Engineer: The target is a DUF1579 domain-containing protein from bacteria. Both chains are numbered sequentially.

Target sequence: MTTIRDLDRLTGTWTVTGGATGTVTYTWLDGGHFLVQHIDLHQNGQHVTGIEIIGHHRPFGAEQADPDVTSRFYGRDGETLDYVYDIDGDTLTIWGGHRGSPARYRADFDAEGTTLSGEWVWPGGSYRATQTRVR

Starting nanobody sequence: EVQLVESGGGLVQAGESLRLSCAASGSLDLFMDMGWYRQPPGKQREGVAAIIIDDELEYAESVKGRFAISKANAKNTVYLQMNSLRPEDTAVYYCKVRQGRASYWGQGTQVTVSS

This is the structural model for those sequences.
């Protein structure tokens, strides 16, 4: 079962190459419950910027947080997008919307933990997106 | 670069129908979802209808039963059939498609519904 702590491997700044290019930066929100991804990418002529907040949801009145690691992306055009994160060994999976979605990113960490090599896929398309740690 | 061109807007009387078209410059298979949004006078842009992952359809509550979204992959075109139009449907209607976190918007087409 993936926890938000398993995503500590993502912290820092990554250069993204492939079907999207630019930079993503992951930092912990104070309190250690949420990881914040700052996104600054270019894809097919569009400048994609925003933040994504990743963690275990705990709605008002819930005794425990949701066991899934989920996120919401907040973009420059005002639209929000939801995701589910999973790490299994050295494989990162990001499901679009819900766990098991046909739209998902899957990538493998290299042995050094400095490169995530992967791709987004969905019905009818795909693109590669490799993340290389800057620091 | 992805381009979207909306057409089919105009002035109609309440109760009439319009069909909007959104022609994409490339294959619709390049996108994870697609949809129609509208901006009423003096209000923020709001979602109207979408074809989401697995070709499921989503509609705003205010248009359910009156509007229908569809696509023709062979024509790279997304449609919005708008029936039983009301004055409150008056807005600029925008087509949008998405690939990952990237959204591509058309320039919009005006729909005006007179009482």
């Amino acid at each position: 079962m993936t926890t938000i702590r398993d995503l500590d491997r993502l912290t820092g700044t990554w250069t993204v190459t492939g079907g999207a290019t630019g930079t993503v930066t992951y930092t912990w929100l104070d309190g250690g419950h949420f990881l914040v991804q700052h996104i600054d990418l270019h894809q097919n002529g569009q400048h994609v910027t925003g933040i994504e907040i990743i963690g275990h949801h705990r709605p008002f009145g819930a005794e425990q947080a949701d066991p899934d690691v989920t996120s919401r992306f907040y973009g420059r055009d005002g639209e929000t997008l939801d995701y589910v994160y999973d790490i299994d060994g050295d494989t990162l999976t990001i499901w679009g919307g819900h766990r098991g979605s046909p739209a998902r990113y899957r990538a493998d960490f290299d042995a050094e933990g400095t490169t995530l090599s992967g791709e987004w896929v969905w019905p009818g398309g795909s693109y590669r997106a490799t993340q290389t740690r800057v620091r | 670069e992805v381009q979207l061109v909306e057409s089919g807007g105009g002035l109609v009387q309440a109760g009439e129908s319009l069909r909007l078209s959104c022609a994409a410059s490339g294959s619709l298979d390049l996108f994870m979802d697609m949809g129609w949004y509208r901006q009423p006078p003096g209000k923020q842009r709001e979602g109207v209808a979408a074809i989401i992952i697995d070709d499921e359809l989503e509609y705003a509550e205010s248009v359910k039963g009156r509007f229908a979204i569809s696509k023709a992959n062979a024509k790279n075109t997304v449609y919005l059939q708008m029936n039983s139009l009301r004055p409150e449907d008056t807005a600029v209607y925008y087509c949008k498609v998405r690939q990952g976190r990237a959204s591509y918007w058309g320039q919009g087409t005006q729909v005006t519904v007179s009482s």

Analyst: Nothing here was measured in a lab: the structures are computed, and so is each effect, called from a structure prediction model's interface score.

Engineer: Take Asp54Phe first, in CDR2 of the starting design. What does swapping a small acid for a large aromatic ring do?

Analyst: It is predicted to diminish binding, so the starting design remains the baseline. Neither version gives a binding position the model trusts, so no contact can be compared. Perhaps losing the negative charge, or exposing a greasy ring, is unhelpful, but the contacts cannot settle it.

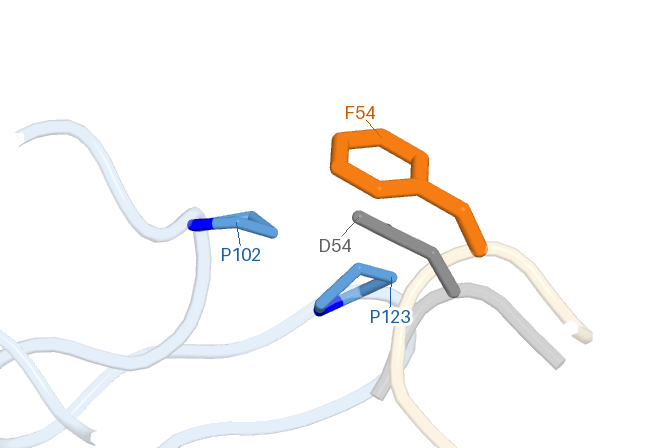
Asp54Phe, with the old side chain in gray, the new one in orange and target residues Pro102 and Pro123 in blue. Dashes in these pictures mark polar contacts in a single prediction; the discussion ignores those that don't recur across predictions.

Engineer: The next variant is Asp29Glu + Leu30Arg, both in CDR1. One keeps the acid and lengthens it; the other replaces a greasy side chain with a positive one. How does it fare?

Analyst: This pair is a better predicted binder, and it becomes the baseline. Before, neither residue had a trustworthy position. Now the backbone of Glu29 hydrogen-bonds to target Trp122, while Arg30 lies only loosely against target Asn44 and Trp122. A polar, charged Arg may suit this edge better than Leu, but the two mutations came together and neither can claim the gain.

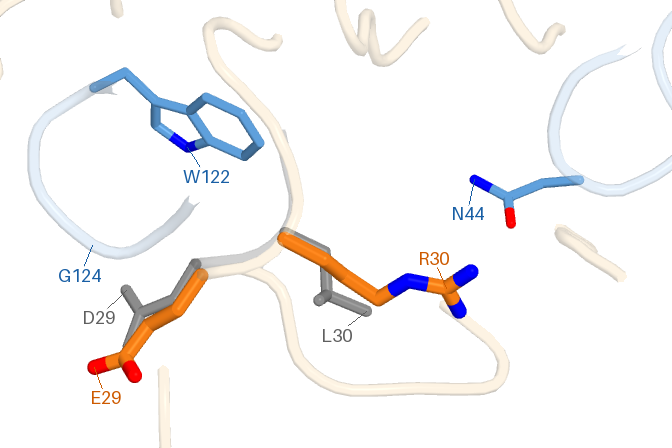
Asp29Glu + Leu30Arg near target residues Asn44, Trp122 and Gly124.

Engineer: On that baseline, try Ile53Arg + Tyr104His. Residue 53 is in CDR2 and 104 is in CDR3.

Analyst: Predicted binding stays about the same, and the baseline is kept. Ile53 sits against target Pro102 and Ala103. Arg53 keeps Ala103, leaves Pro102, and adds packing and a side-chain hydrogen bond to the backbone of Gly96. At 104, His still packs against target Asn44 and Gln46 but loses Tyr's hydrogen bond to the backbone of Gln43. Binder Arg101 also picks up Val48. The gains and losses may roughly cancel.

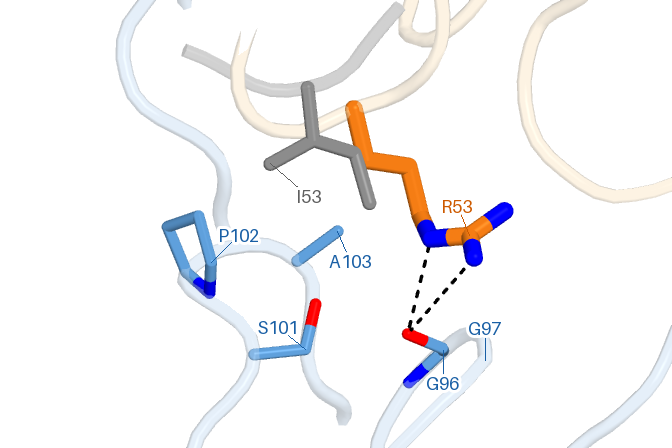
Ile53Arg near target residues Gly96, Gly97, Ser101, Pro102 and Ala103.

Engineer: What about Phe31Met, alone, in CDR1? Both side chains are hydrophobic, but only Phe is aromatic.

Analyst: Predicted binding drops sharply, so Phe31 stays in the baseline. There, the backbone of residue 31 hydrogen-bonds to target Trp122; with Met, the model no longer settles on a trustworthy position. Since the recorded bond comes from the backbone, the side chain's role must be indirect. One inference is that the rigid aromatic ring helps hold the loop in a shape that flexible Met does not.

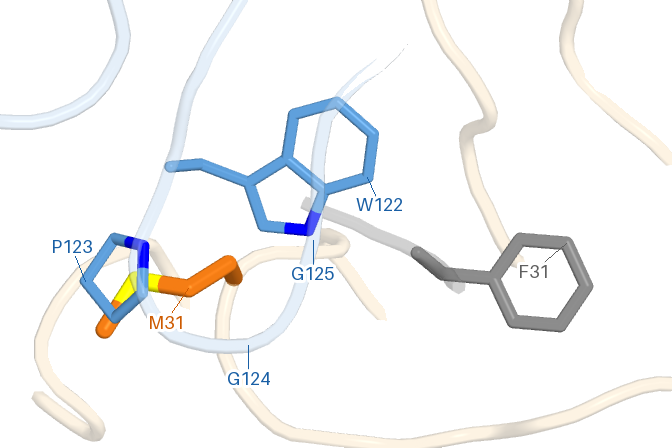
Phe31Met laid onto the earlier design's position, near target residues Trp122, Pro123, Gly124 and Gly125.

Engineer: Now Phe31Ile + Ser103Leu, which puts a branched aliphatic in CDR1 and a larger greasy residue in CDR3.

Analyst: This variant is a far poorer predicted binder, and the baseline does not move. Ser103 had been making a backbone hydrogen bond to target Gln46 and a side-chain one to Glu79; Phe31 had its backbone bond to Trp122. None of these survives with confidence. Leu cannot hydrogen-bond to Glu79 through its side chain, which may contribute, though the pair cannot separate that from the loss of Phe31.

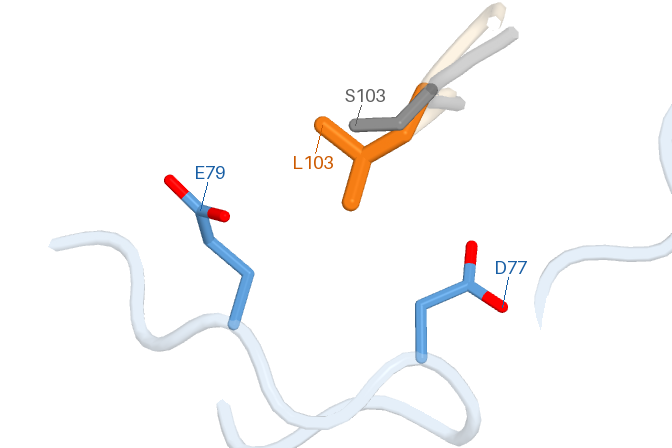
Ser103Leu near target residues Asp77 and Glu79.

Engineer: Staying in CDR3, consider Ala102Lys + Tyr104Asp. Each brings in a charge, one positive and one negative.

Analyst: Together they are predicted to diminish binding severely, so both are dropped. In the baseline, Ala102 rests on target Gln43 and Gln46, and Tyr104 packs on Asn44 and Gln46 while its side chain bonds to the backbone of Gln43. The variant leaves neither residue confidently placed. A plausible reading is that this polar but uncharged patch has little to offer either new charge, and Asp also lacks Tyr's broad ring.

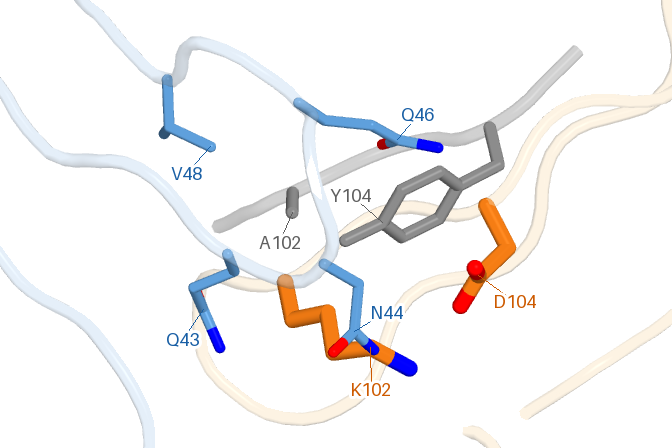
Ala102Lys + Tyr104Asp near target residues Gln43, Asn44, Gln46 and Val48.

Engineer: Next, Glu29Ser + Ser103Gly. Both mutations trim the side chain, one in CDR1 and one in CDR3.

Analyst: The trimmed variant is a better predicted binder and takes over as the baseline. Ser29 keeps the backbone hydrogen bond to target Trp122 and now packs against Gly124. Gly103 keeps its backbone bond to Gln46 but gives up the side-chain bond to Glu79. Smaller residues may fit closer here, and the Glu79 bond is evidently not essential; how the benefit divides between the two is unknown.

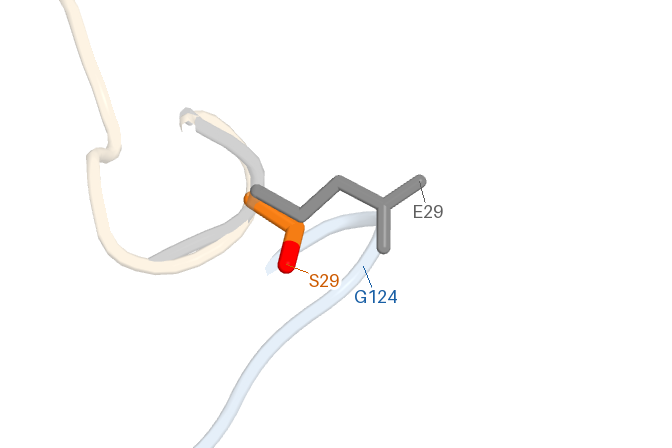
Glu29Ser near target residue Gly124.

Engineer: With Ser29 and Gly103 in place, what does Arg30Phe do by itself?

Analyst: It is a poorer predicted binder, so Arg30 stays. The contacts explain little: Arg and Phe both make only light contact with target Asn44 and Trp122, and the Phe variant even gains packing between binder Arg101 and target Val48. At most, one can infer that a positive, polar side chain suits this edge better than a greasy ring.

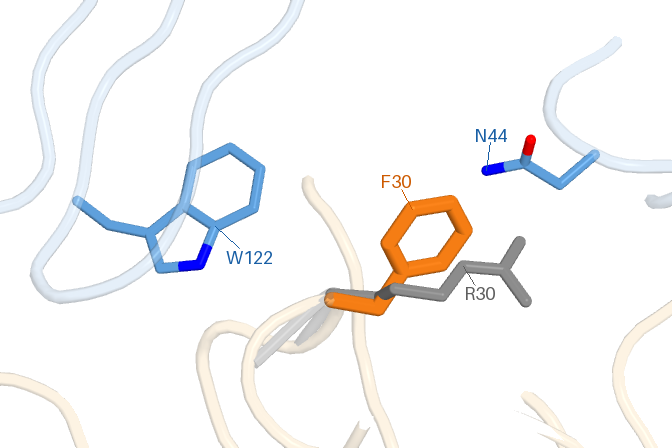
Arg30Phe near target residues Asn44 and Trp122.

Engineer: Back to CDR3 with Ala102Val + Tyr104Asn. This time no charge is introduced.

Analyst: Even so, the predicted loss is large, and the baseline holds. Ala102's packing on target Gln43 and Gln46 disappears, as do Tyr104's packing on Asn44 and Gln46 and its bond to the backbone of Gln43. Neither new residue is confidently placed. Asn is polar but has no aromatic ring to cover this patch, which may matter; Val's extra bulk could also contribute.

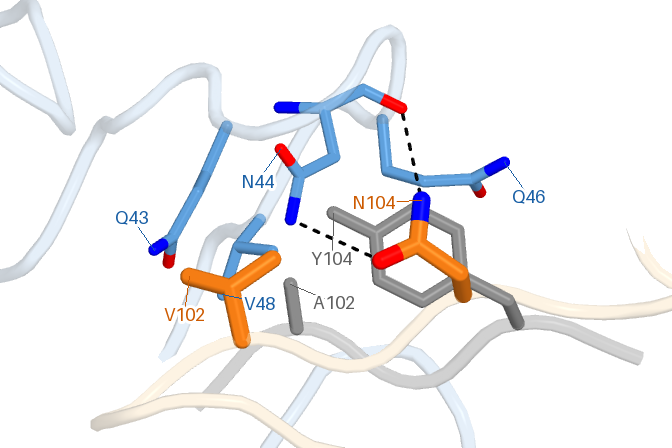
Ala102Val + Tyr104Asn near target residues Gln43, Asn44, Gln46 and Val48.

Engineer: Then Arg30Tyr + Tyr104Asp, which moves an aromatic into CDR1 and puts an acid in CDR3.

Analyst: Binding is again predicted to fall steeply, leaving the baseline as it was. Tyr30 grazes target Trp122 but no longer Asn44. Asp104 keeps only faint contact with Asn44 and Gln46 and loses Tyr's bond to the backbone of Gln43. Binder Gln99 also loses its hydrogen bond to Gln43, while Arg101 gains Val48. The shorter, ringless Asp probably covers the patch poorly, though Arg30Tyr may share the blame.

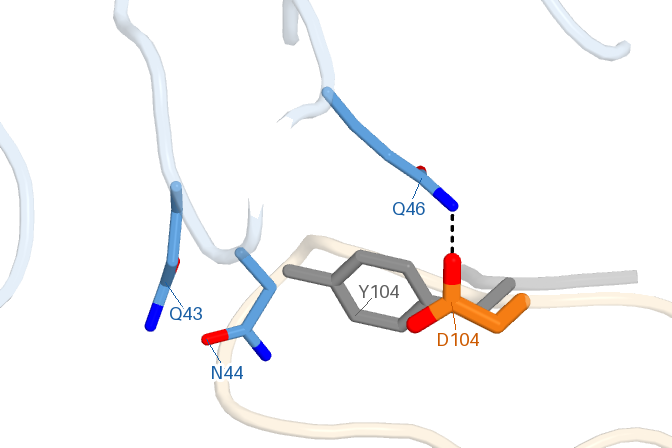
Tyr104Asp near target residues Gln43, Asn44 and Gln46.

Engineer: Gly100Val is a single mutation in the middle of CDR3. Does a side chain help there?

Analyst: Yes, this one is predicted to boost binding, and Val100 joins the baseline. Gly100 only brushed target Gln43, Leu81, Tyr83 and Tyr127. Val100 packs firmly on Trp120 and Tyr127, a natural match between a greasy side chain and aromatic rings. Elsewhere, Arg30 gains a hydrogen bond to Asn44 and Met32 reaches Ala103, while Ala102 lets go of Gln46. Because the mutation stands alone, the predicted gain belongs to it.

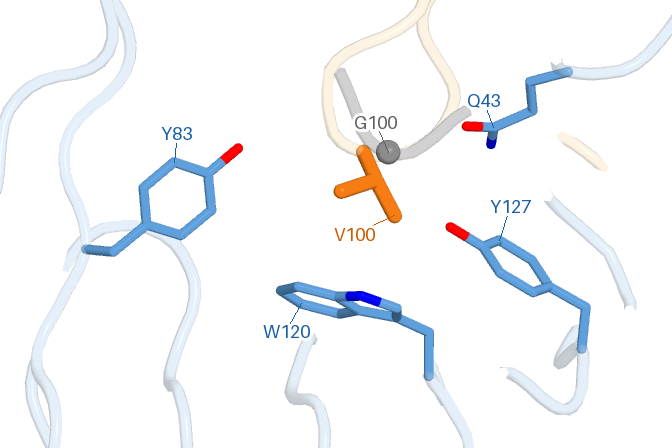
Gly100Val near target residues Gln43, Tyr83, Trp120 and Tyr127.

Engineer: Does the improved CDR3 make room for Ser29Gly + Tyr104Asp?

Analyst: No, it is a far poorer predicted binder, and the baseline is unchanged. Ser29's backbone bond to target Trp122 and its packing on Gly124 are lost, along with Tyr104's contacts with Gln43, Asn44 and Gln46. Neither replacement has a trustworthy position. Asp once more removes an aromatic side chain from a patch that seems to use one, but Ser29Gly could also be contributing.

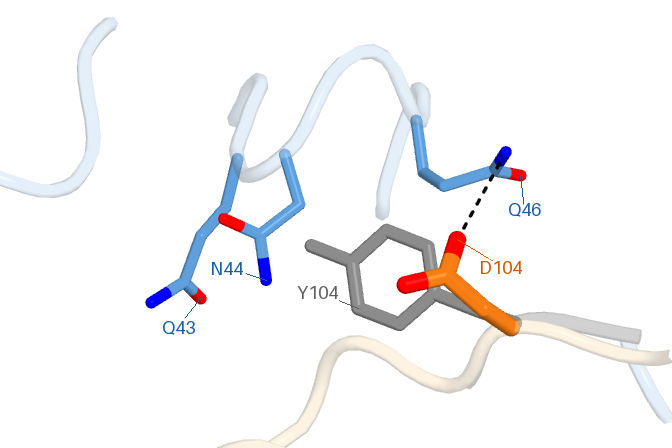
Tyr104Asp near target residues Gln43, Asn44 and Gln46.

Engineer: Going larger instead, how about Ser29Tyr + Gly103Gln?

Analyst: Predicted binding is much weaker, so the small residues remain. Oddly, the local contacts survive: Tyr29 keeps its backbone bond to target Trp122 and its packing on Gly124, Gln103 keeps its backbone bond to Gln46, and binder Ala102 regains Gln46. The contacts therefore do not explain the drop. Added bulk at one or both positions may carry a cost they do not show.

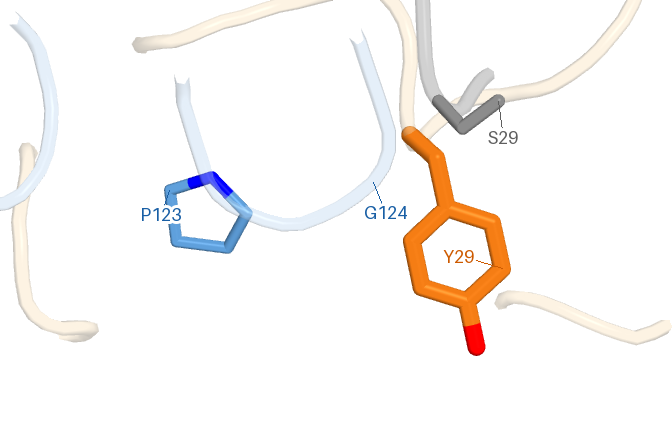
Ser29Tyr near target residues Pro123 and Gly124.

Engineer: Met32Ala, alone, shortens a hydrophobic side chain in CDR1. How much does that matter?

Analyst: A great deal: the variant is a far poorer predicted binder, and Met32 is retained. Met32 packs on target Ala103, Trp120 and Trp122, whereas Ala32 reaches only Trp122. Several contacts shift elsewhere, including a new hydrogen bond from Tyr37 to Glu79 and the loss of Gln99's backbone bond to Gln43. The likely reason is that Ala is too small to fill the space Met occupies beside the tryptophans.

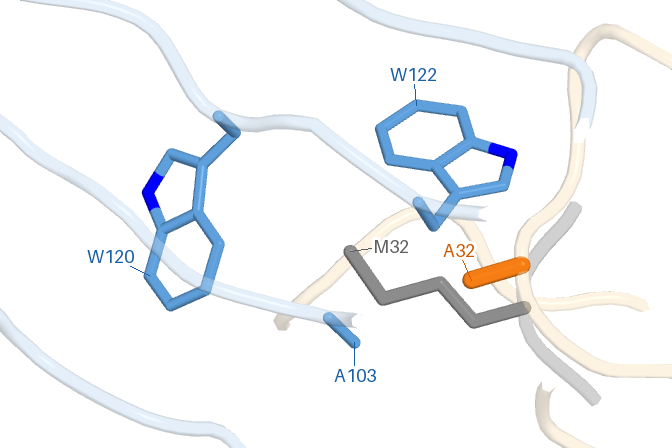
Met32Ala near target residues Ala103, Trp120 and Trp122.

Engineer: Ala102Ser is nearly the same size but adds a hydroxyl. Is that tolerated?

Analyst: Not according to the prediction, which shows a large loss; Ala102 stays. Ser102 still packs on target Gln43 and even adds a hydrogen bond to it. Meanwhile, Gln99 loses its backbone bond to Gln43 and Arg30 loses its bond to Asn44, despite new packing by Gln99 on Gln43 and Arg101 on Val48. The new polar contact may come at the expense of better ones nearby.

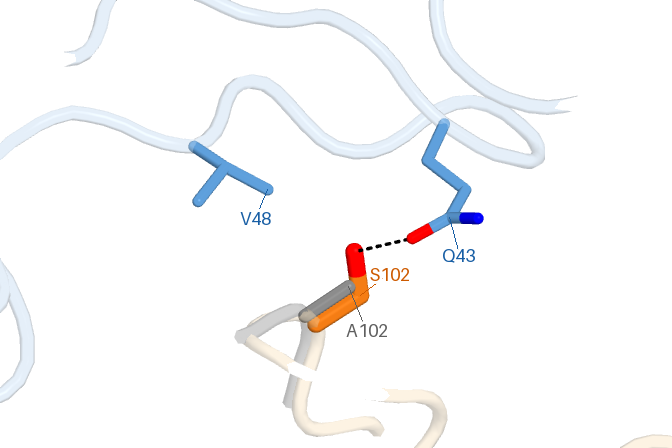
Ala102Ser near target residues Gln43 and Val48.

Engineer: Ile52Asn changes a greasy CDR2 residue to a polar one. What happens?

Analyst: It is predicted to boost binding, and Asn52 enters the baseline. Neither Ile52 nor Asn52 makes a steady contact with the target, so any benefit is indirect. Around it, binder Asp54 gains a hydrogen bond to target His98, Tyr37 gains one to Glu79, and Ile53 moves from Pro102 to Gly96. Asn may simply be more at ease than Ile away from the target, but the contacts do not prove it.

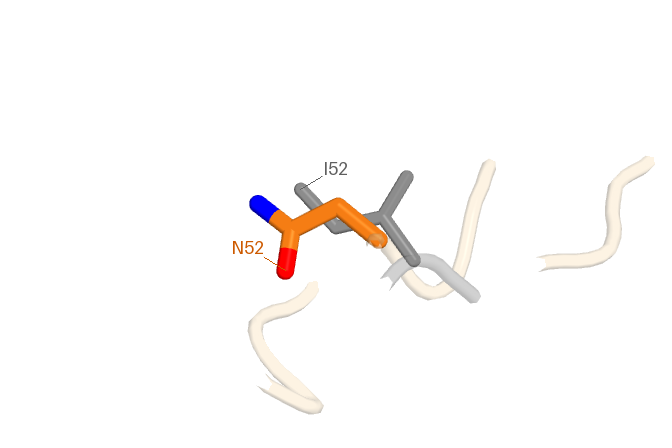
Ile52Asn, with no target residue close enough to be drawn.

Engineer: And Phe31Leu + Met32Tyr, side by side in CDR1?

Analyst: The pair is a far poorer predicted binder, so it is not kept. Leu31 touches target Trp122 as lightly as Phe31 did. Tyr32 holds Ala103 and Trp122 but loses Trp120. Ser29 also loses its bonds to Trp122 and the backbone of Gly124, and its packing there. New contacts from Ser27, Arg30 and Ile53 do not make up for this. Changing both neighbors may disturb the loop, though which one matters more is unresolved.

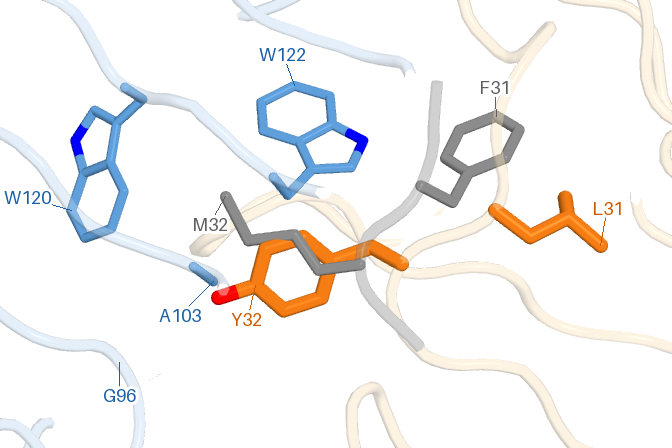
Phe31Leu + Met32Tyr near target residues Gly96, Ala103, Trp120 and Trp122.

Engineer: Which design is the overall best?

Analyst: The baseline carrying Asp29Ser, Leu30Arg, Ile52Asn, Gly100Val and Ser103Gly. It is a far better predicted binder than the starting design, and its modelled interface is now confident.

Final nanobody sequence: EVQLVESGGGLVQAGESLRLSCAASGSLSRFMDMGWYRQPPGKQREGVAAINIDDELEYAESVKGRFAISKANAKNTVYLQMNSLRPEDTAVYYCKVRQVRAGYWGQGTQVTVSS

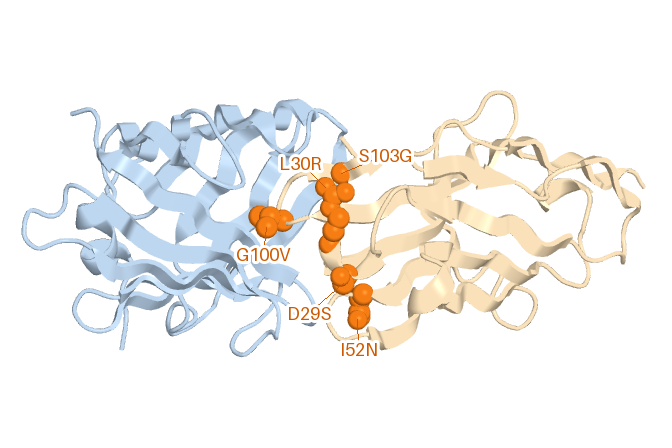
The whole final complex, with the target in pale blue, the binder in pale orange and the side chains that differ from the start as orange spheres.

Engineer: So what does this target want from a binder?

Analyst: The predictions favor a hydrophobic core against the target's aromatic residues, ringed by polar and charged contacts. For the core, they favor Met at 32, beside Trp120 and Trp122, and Val at 100, on Trp120 and Tyr127. Phe31 is best left alone: Met fails on its own, and Ile and Leu fail in pairs.

At 102, small and nonpolar is favored. Ser alone is costly, and Lys and Val appear only in losing pairs. At 104, Tyr covers Asn44 and Gln46 and bonds to Gln43's backbone. Asp and Asn always accompany large losses, while His is tolerated in its one pairing; none was tested alone.

Small residues look best at 29 and 103, with the doubt that paired mutations bring, and Gly at 29 appears in a losing pair. Arg is favored over Phe at 30, and Asp over Phe at 54, where it ends up bonded to His98. Asn52 helps without touching the target.

Finally, target Glu79 and Glu52 call for positive partners, which Lys96 and Arg101 supply as modelled salt bridges. Those two were never varied, so their importance is inferred from contacts alone.